User: The target is a DUF357 domain-containing protein from Methanoculleus, possibly just one domain of it. The binder is a nanobody, numbered sequentially along its chain.

Target: MADRLHEKTTRYERMLSEAITAVETGPDRASLLSEAAEMVVAEARRGHLDGSLHLRNQEYAAALSLFSYGYGWLDAGVRAGLLRVTGRRDLFTV

Starting nanobody: EVQLVESGGGLVRAGGSLRLSCAASLRTLNFSLYTVGWFRQDPGKEREFVAAISGNGRTTSYPDSVKGRFTISKDNARNAVYLQMNNLKPEDTAVYYCAVSTRSRLSDGTANYWGQGTQVTVSS

Predicted structure:
Amino acid sequence: MADRLHEKTTRYERMLSEAITAVETGPDRASLLSEAAEMVVAEARRGHLDGSLHLRNQEYAAALSLFSYGYGWLDAGVRAGLLRVTGRRDLFTV
Amino acid sequence: EVQLVESGGGLVRAGGSLRLSCAASLRTLNFSLYTVGWFRQDPGKEREFVAAISGNGRTTSYPDSVKGRFTISKDNARNAVYLQMNNLKPEDTAVYYCAVSTRSRLSDGTANYWGQGTQVTVSS
Repeated sequence: MADRLHEKTTRYERMLSEAITAVETGPDRASLLSEAAEMVVAEARRGHLDGSLHLRNQEYAAALSLFSYGYGWLDAGVRAGLLRVTGRRDLFTV
Repeated sequence: EVQLVESGGGLVRAGGSLRLSCAASLRTLNFSLYTVGWFRQDPGKEREFVAAISGNGRTTSYPDSVKGRFTISKDNARNAVYLQMNNLKPEDTAVYYCAVSTRSRLSDGTANYWGQGTQVTVSS
């Protein structure tokens, strides 16, 4: 049980970190849509940061929840057209 | 708790150089995912933005006061960020702080974690 949860949590940390590096915000930083895209990515990074603190403390369920939270923001951003996928399209296919 | 540890400060004569380093105590805090940068502050004054580098290392920014003299860089293998300070002037004297942000733009309001600071003193 714990080994499977630990493995899944570690895998989701890696998936989230790779997904964050695989997206870009819109072209013009001054627009309202550009600010919204920036906030989406910032929330994904917050999920990774907070999840990593839980992972350090071996709180795997909490960490997994936060990594999944972050990944959900990125997926929503891509589906809504706020983010452009620049690589690793496999991370965003349902 | 995340700790950012600065090093490399000290006393140097005007025209000299120093290289500051910033490292994170939390191994899972991968600097390649976050904006990292430097601020500086004299006691009783507001912190001044000095430099920032994007998570992927492709974007850097500097205020005019240090542009051309300071260079921010990162070493992903060591999970460290550096500030090379050349042609130092007395007005560069300050405590220098490392900061990390989940936002692409680094400011006092967007920084998530701060270091304890390292003193840089530039004598005439």

What is the site like?

Model: It is a helical surface. The nanobody's CDR1 and CDR3 loops meet nonpolar target residues such as I20, A42, L49 and L53, along with H48 and the charged E38 and R45. All structures and binding changes here are computed predictions, not observations. Each step is compared with the parent sequence, the best design up to that point.

User: Does L26->R + Y34->H + T102->D in the nanobody favour binding or disfavour it?

Model: It is predicted to disfavour it strongly. In the parent, L26 rests against target L53 and R56, Y34 hydrogen-bonds to target H48 and the L49 backbone, and T102 lies along target R45. The variant has no reliable placement, so the loss cannot be traced to one substitution. The parent stays.

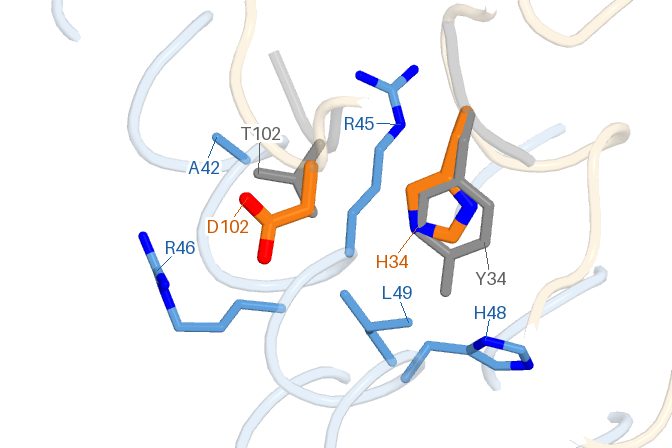
Y34->H and T102->D, laid onto the parent's pose near target R45, H48 and L49, with old side chains gray, new ones orange and target residues blue. Each close-up shows one of several predicted models, with close polar atoms joined by dashes; the discussion ignores those that don't recur across predictions.

User: So if I introduce T102->K, does binding go down?

Model: Yes, predicted binding drops, and the parent stays. T102 makes a backbone hydrogen bond to target R45, whereas the lysine variant's position is uncertain. A long, positive side chain probably fits poorly beside target R45 and R46.

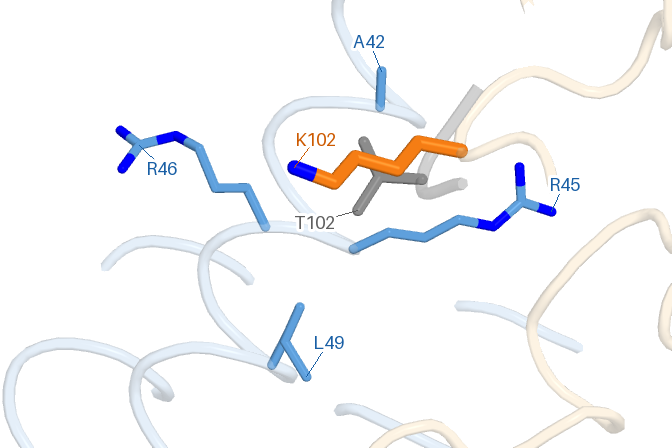
T102->K beside target A42, R45, R46 and L49.

User: After Y34->W + T102->Y + S104->K, how well does this binder bind?

Model: Probably far less well than before, so these are dropped. No dependable pose emerges. The larger rings may crowd the area around target R45, and lysine replaces a serine that hydrogen-bonds to target E38, but these effects cannot be separated.

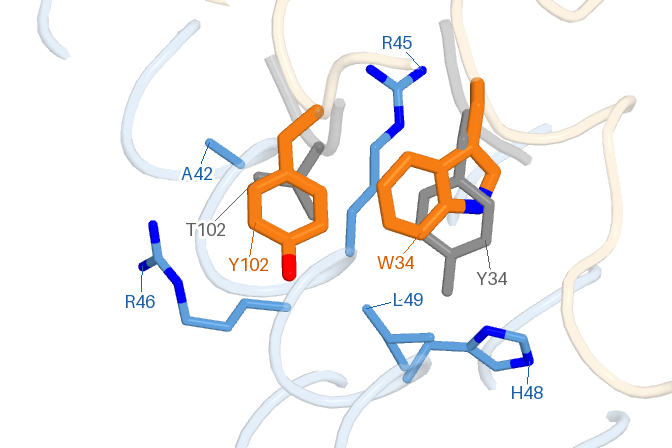
T102->Y and Y34->W near target R45, R46, H48 and L49.

User: Does N30->Y weaken or strengthen binding to the target?

Model: It strengthens predicted binding greatly and enters the parent sequence. N30 has no lasting contact with the target. Tyrosine hydrogen-bonds to target E13 and lies against E13, S17 and H48, while the nanobody's L29 now meets target L49. The long ring with its polar tip apparently bridges a gap that asparagine cannot.

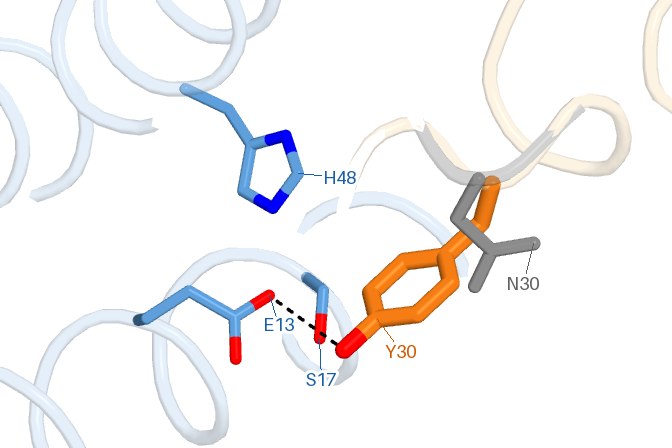
N30->Y with target E13, S17 and H48.

User: Following Y34->F + S104->R + Y113->N, how does the binder compare with the parent sequence?

Model: It is predicted to bind far worse, and the parent stays. The binding arrangement is unresolved. Phenylalanine lacks Y34's hydrogen-bonding hydroxyl, asparagine removes a ring that covers target L49, and arginine adds bulk and charge where S104 grazes target E38. Any of these could contribute.

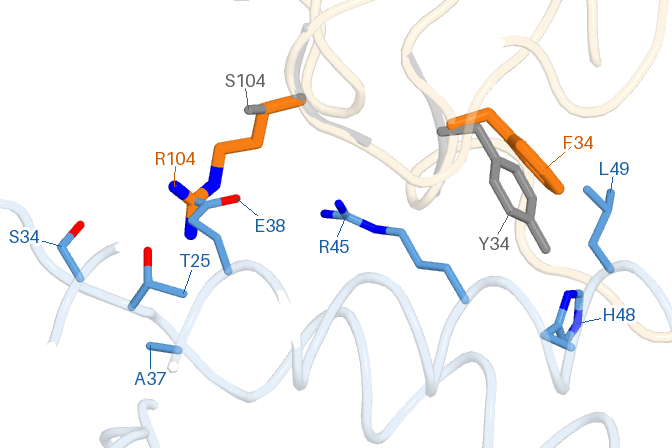
Y34->F and S104->R, laid onto the parent's pose near target E38, R45, H48 and L49.

User: Does Y34->W on its own favour binding or disfavour it?

Model: It disfavours it strongly in the prediction, so tyrosine stays. Y34 nestles against target R45 and L49, hydrogen-bonding to their backbones and to H48. With tryptophan, the nanobody finds no convincing position. Being aromatic seems insufficient here: the ring's shape and the placement of its polar group probably matter too.

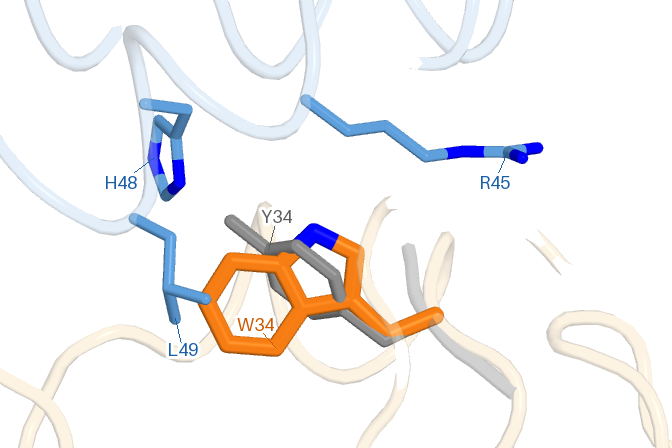
Y34->W, laid onto the parent's pose beside target R45, H48 and L49.

User: So if I introduce T28->H + G55->A + T102->V, does binding go down?

Model: No, predicted binding goes up, and all three are carried forward. H28 trades threonine's hydrogen bond to target S52 for one to E13 and also touches target L55. The nanobody's A55, in CDR2, newly brushes target R45. V102 keeps threonine's contacts with target A42, R45 and R46, including the backbone hydrogen bond. Valine is similarly shaped but nonpolar, which may suit A42 and the arginines' carbon stems, though no substitution can be credited individually.

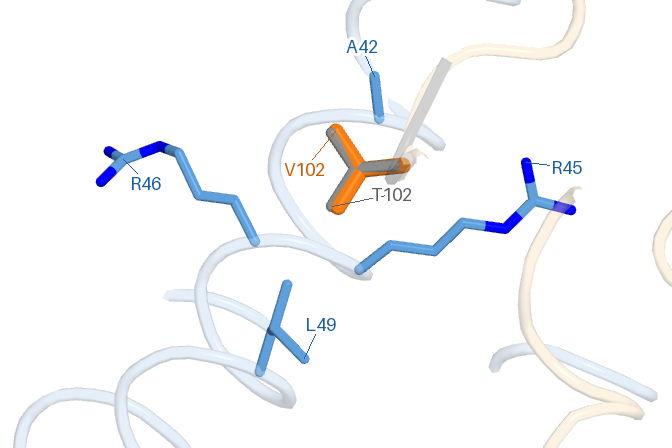
T102->V among target A42, R45, R46 and L49.

User: After H28->T + S104->D + Y113->W, how well does this binder bind?

Model: Probably better than before, and this becomes the parent sequence. Restoring T28 brings back the hydrogen bond to target S52 in place of the one to E13. Where S104 hydrogen-bonds to target E38, D104 does so through a backbone contact and adds a salt bridge to target R45. Its negative charge sits close to E38, but the nanobody's R103 now pairs with that glutamate, perhaps offsetting the repulsion. W113 covers target L49 and L53 as tyrosine does, while the nanobody's L26 slips off L53. The gain belongs to the combination.

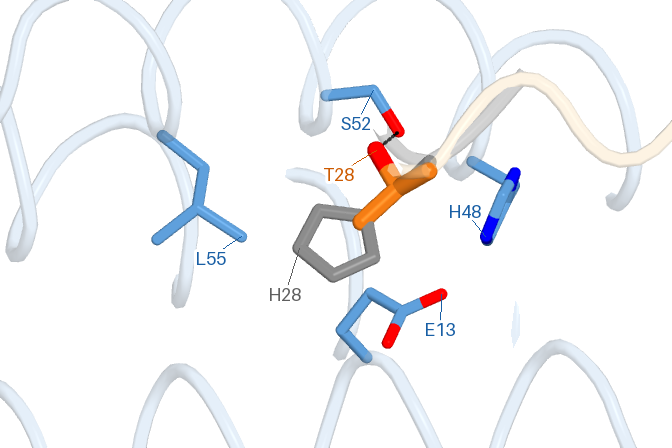
H28->T near target E13, H48, S52 and L55.

User: Does Y30->F + L33->F + D104->M weaken or strengthen binding to the target?

Model: It weakens predicted binding sharply, so the parent stays. No trustworthy pose remains to inspect. F30 lacks the hydroxyl for bonding to target E13, M104 cannot form the salt bridge to target R45, and F33 brings extra bulk where leucine fits against target S17, I20 and H48.

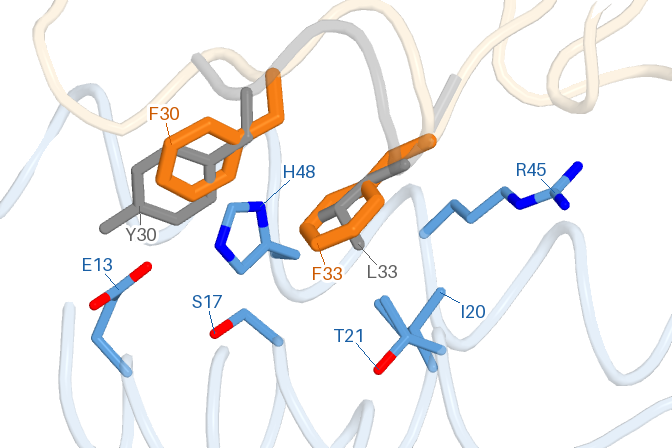
L33->F and Y30->F near target E13, S17, I20, R45 and H48.

User: Following L26->V + L33->I + Y34->T, how does the binder compare with the parent sequence?

Model: It is expected to bind far worse and is set aside. V26 loses leucine's hold on target S52 and R56. I33 only skims target R45, giving up S17, I20 and H48, and T34 just reaches target L49, without tyrosine's hydrogen bonds. The nanobody's Y30 also loses target E13. These side chains, branched close to the backbone, seem to lack the necessary reach.

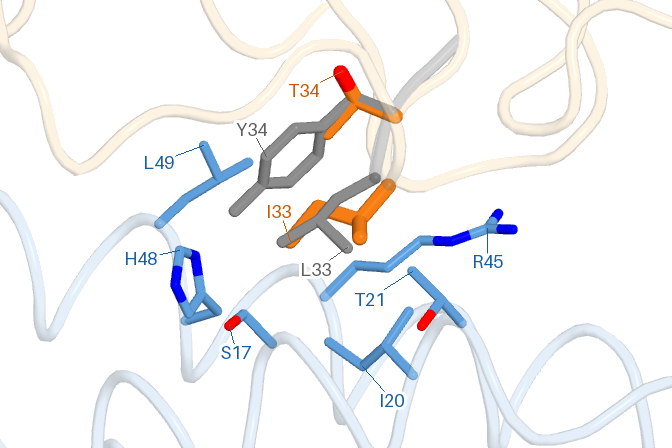
L33->I and Y34->T facing target S17, I20, R45, H48 and L49.

User: Does L26->Y + L33->Y + N112->Y favour binding or disfavour it?

Model: It is predicted to disfavour it heavily, and the parent stays. Some contacts grow: Y26 adds target L53, Y112 extends from target L49 to R46 and hydrogen-bonds to D50, and CDR3 gains salt bridges. However, Y33 shifts toward target T21, losing I20, H48 and the backbone hydrogen bond to R45, while Y30 leaves target E13 and S17. The added contacts apparently cannot compensate for disturbing CDR1.

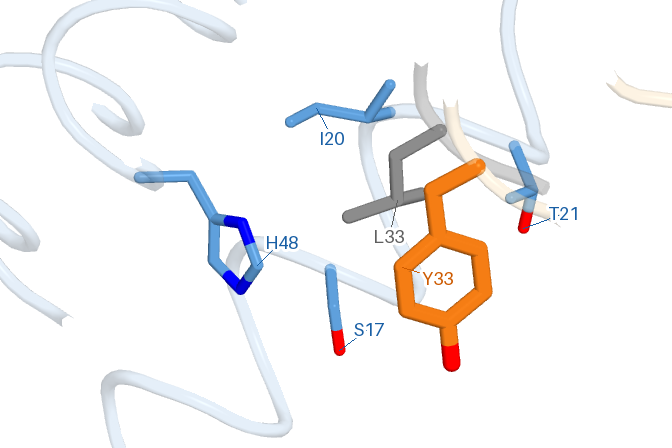
L33->Y with target S17, I20, T21 and H48.

User: So if I introduce Y34->S, does binding go down?

Model: Yes, predicted binding drops steeply, so Y34 stays. The model cannot settle on a placement. Serine has a hydroxyl but is probably too short to reach tyrosine's partners, target H48 and the L49 backbone, and it has no ring to lay against R45. With the tryptophan result, this suggests that both tyrosine's shape and its reach matter.

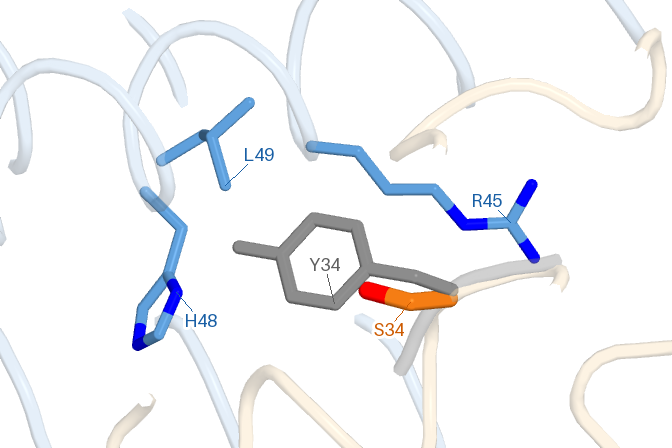
Y34->S, laid onto the parent's pose beside target R45, H48 and L49.

User: After Y30->F + V102->S + R103->K, how well does this binder bind?

Model: Probably less well than before, so none is kept. F30 loses the hydrogen bond to target E13 and only lightly touches E13 and H48. S102 keeps target R45 and R46 but loses A42, L49 and the backbone hydrogen bond. K103, though still positive, does not reproduce arginine's salt bridge to target E38, and the nanobody's D104 loses its grip there too.

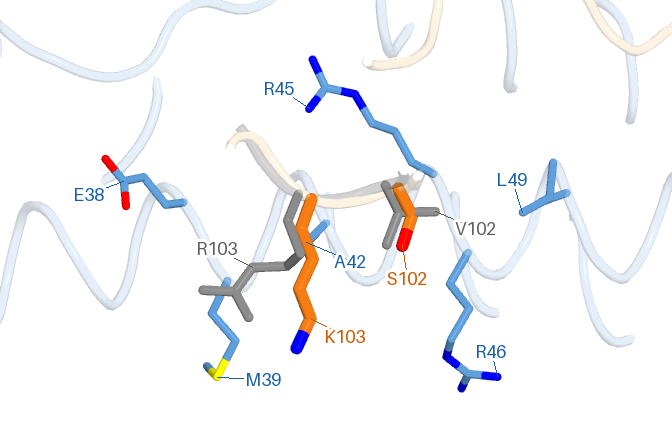
V102->S and R103->K near target E38, A42, R45, R46 and L49.

User: Does L26->S + L29->W + W113->F weaken or strengthen binding to the target?

Model: It weakens it in the prediction, and the parent stays. S26 retains only faint contact with target S52 and R56. W29 reaches further than leucine, meeting target L49 and L53 and hydrogen-bonding to the L49 backbone, while F113 keeps tryptophan's partners, L49 and L53. The smaller side chains at 26 and 113 may bury less surface, but the contacts do not clearly explain the decline.

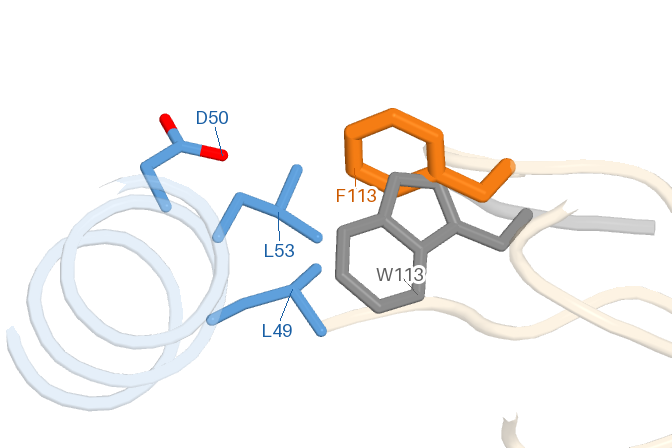
W113->F beside target L49, D50 and L53.

User: Following L29->I + Y30->V + R103->K, how does the binder compare with the parent sequence?

Model: It is predicted to bind worse and is not retained. I29 sits more firmly on target L49 than leucine and adds S52, but V30 loses tyrosine's contacts with target E13, S17 and H48. With K103, the salt bridge to target E38 again disappears, along with D104's backbone hydrogen bond there. These losses plausibly outweigh the closer fit at 29.

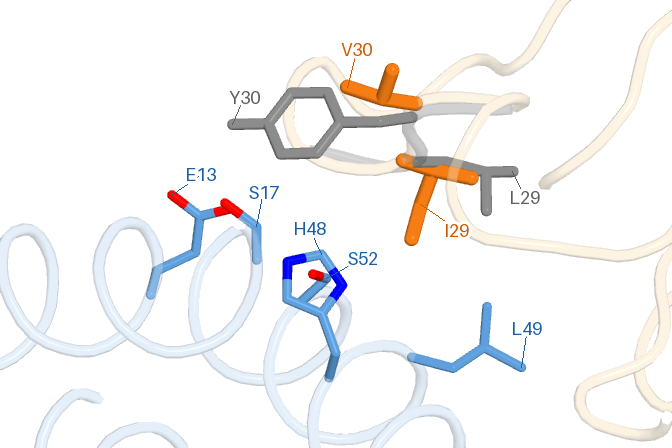
Y30->V and L29->I near target E13, S17, H48, L49 and S52.

User: Does T28->V + V102->T + W113->Y favour binding or disfavour it?

Model: It strongly disfavours predicted binding, so the parent stays. V28 still touches target S52 but loses the hydrogen bond and the contact with E13. T102 holds only target R45, giving up A42, R46 and L49. Y113 keeps target L49 but loses L53, and the nanobody's Q3 and N112 also lose their contacts. The interface thins in several places, with no single cause isolated.

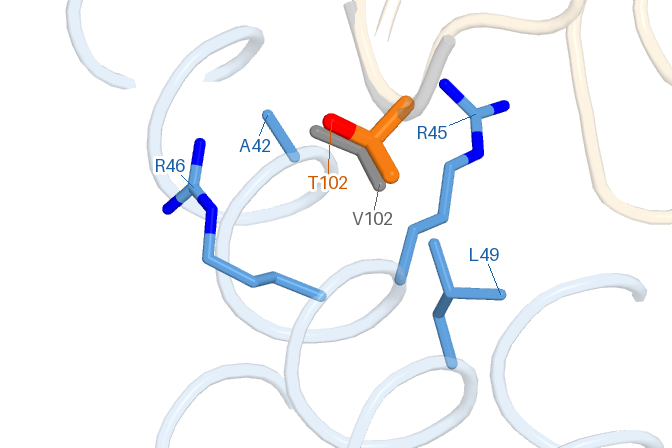
V102->T among target A42, R45, R46 and L49.

User: Which design comes out best overall?

Model: The one carrying N30->Y + G55->A + T102->V + S104->D + Y113->W. It is predicted to bind far better than the starting nanobody, with a confidently modelled interface.

Final nanobody: EVQLVESGGGLVRAGGSLRLSCAASLRTLYFSLYTVGWFRQDPGKEREFVAAISANGRTTSYPDSVKGRFTISKDNARNAVYLQMNNLKPEDTAVYYCAVSVRDRLSDGTANWWGQGTQVTVSS

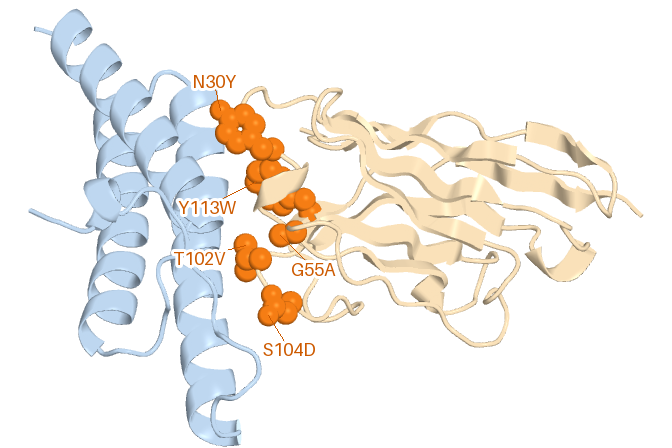
The whole final complex, with the target pale blue, the nanobody pale orange and side chains that differ from the start as orange spheres.

User: What does this target want from a binder?

Model: The predictions most clearly favour two CDR1 tyrosines, each tested by single substitutions: Y30 reaching target E13, S17 and H48, and Y34 fitting against target R45, H48 and L49.

The other preferences come mostly from combined substitutions and are less certain. In CDR1, they are leucine at 33 against target I20, leucine at 26 by target R56, and threonine at 28 bonding to target S52. In CDR3, they are a compact, nonpolar valine at 102, arginine at 103 pairing with target E38, aspartate at 104 pairing with target R45, and tryptophan at 113 over target L49 and L53.

The predictions argue against replacing either tyrosine, putting lysine at 102 or 103, or placing a ring at 33, and against adding contacts elsewhere at the expense of CDR1's fit.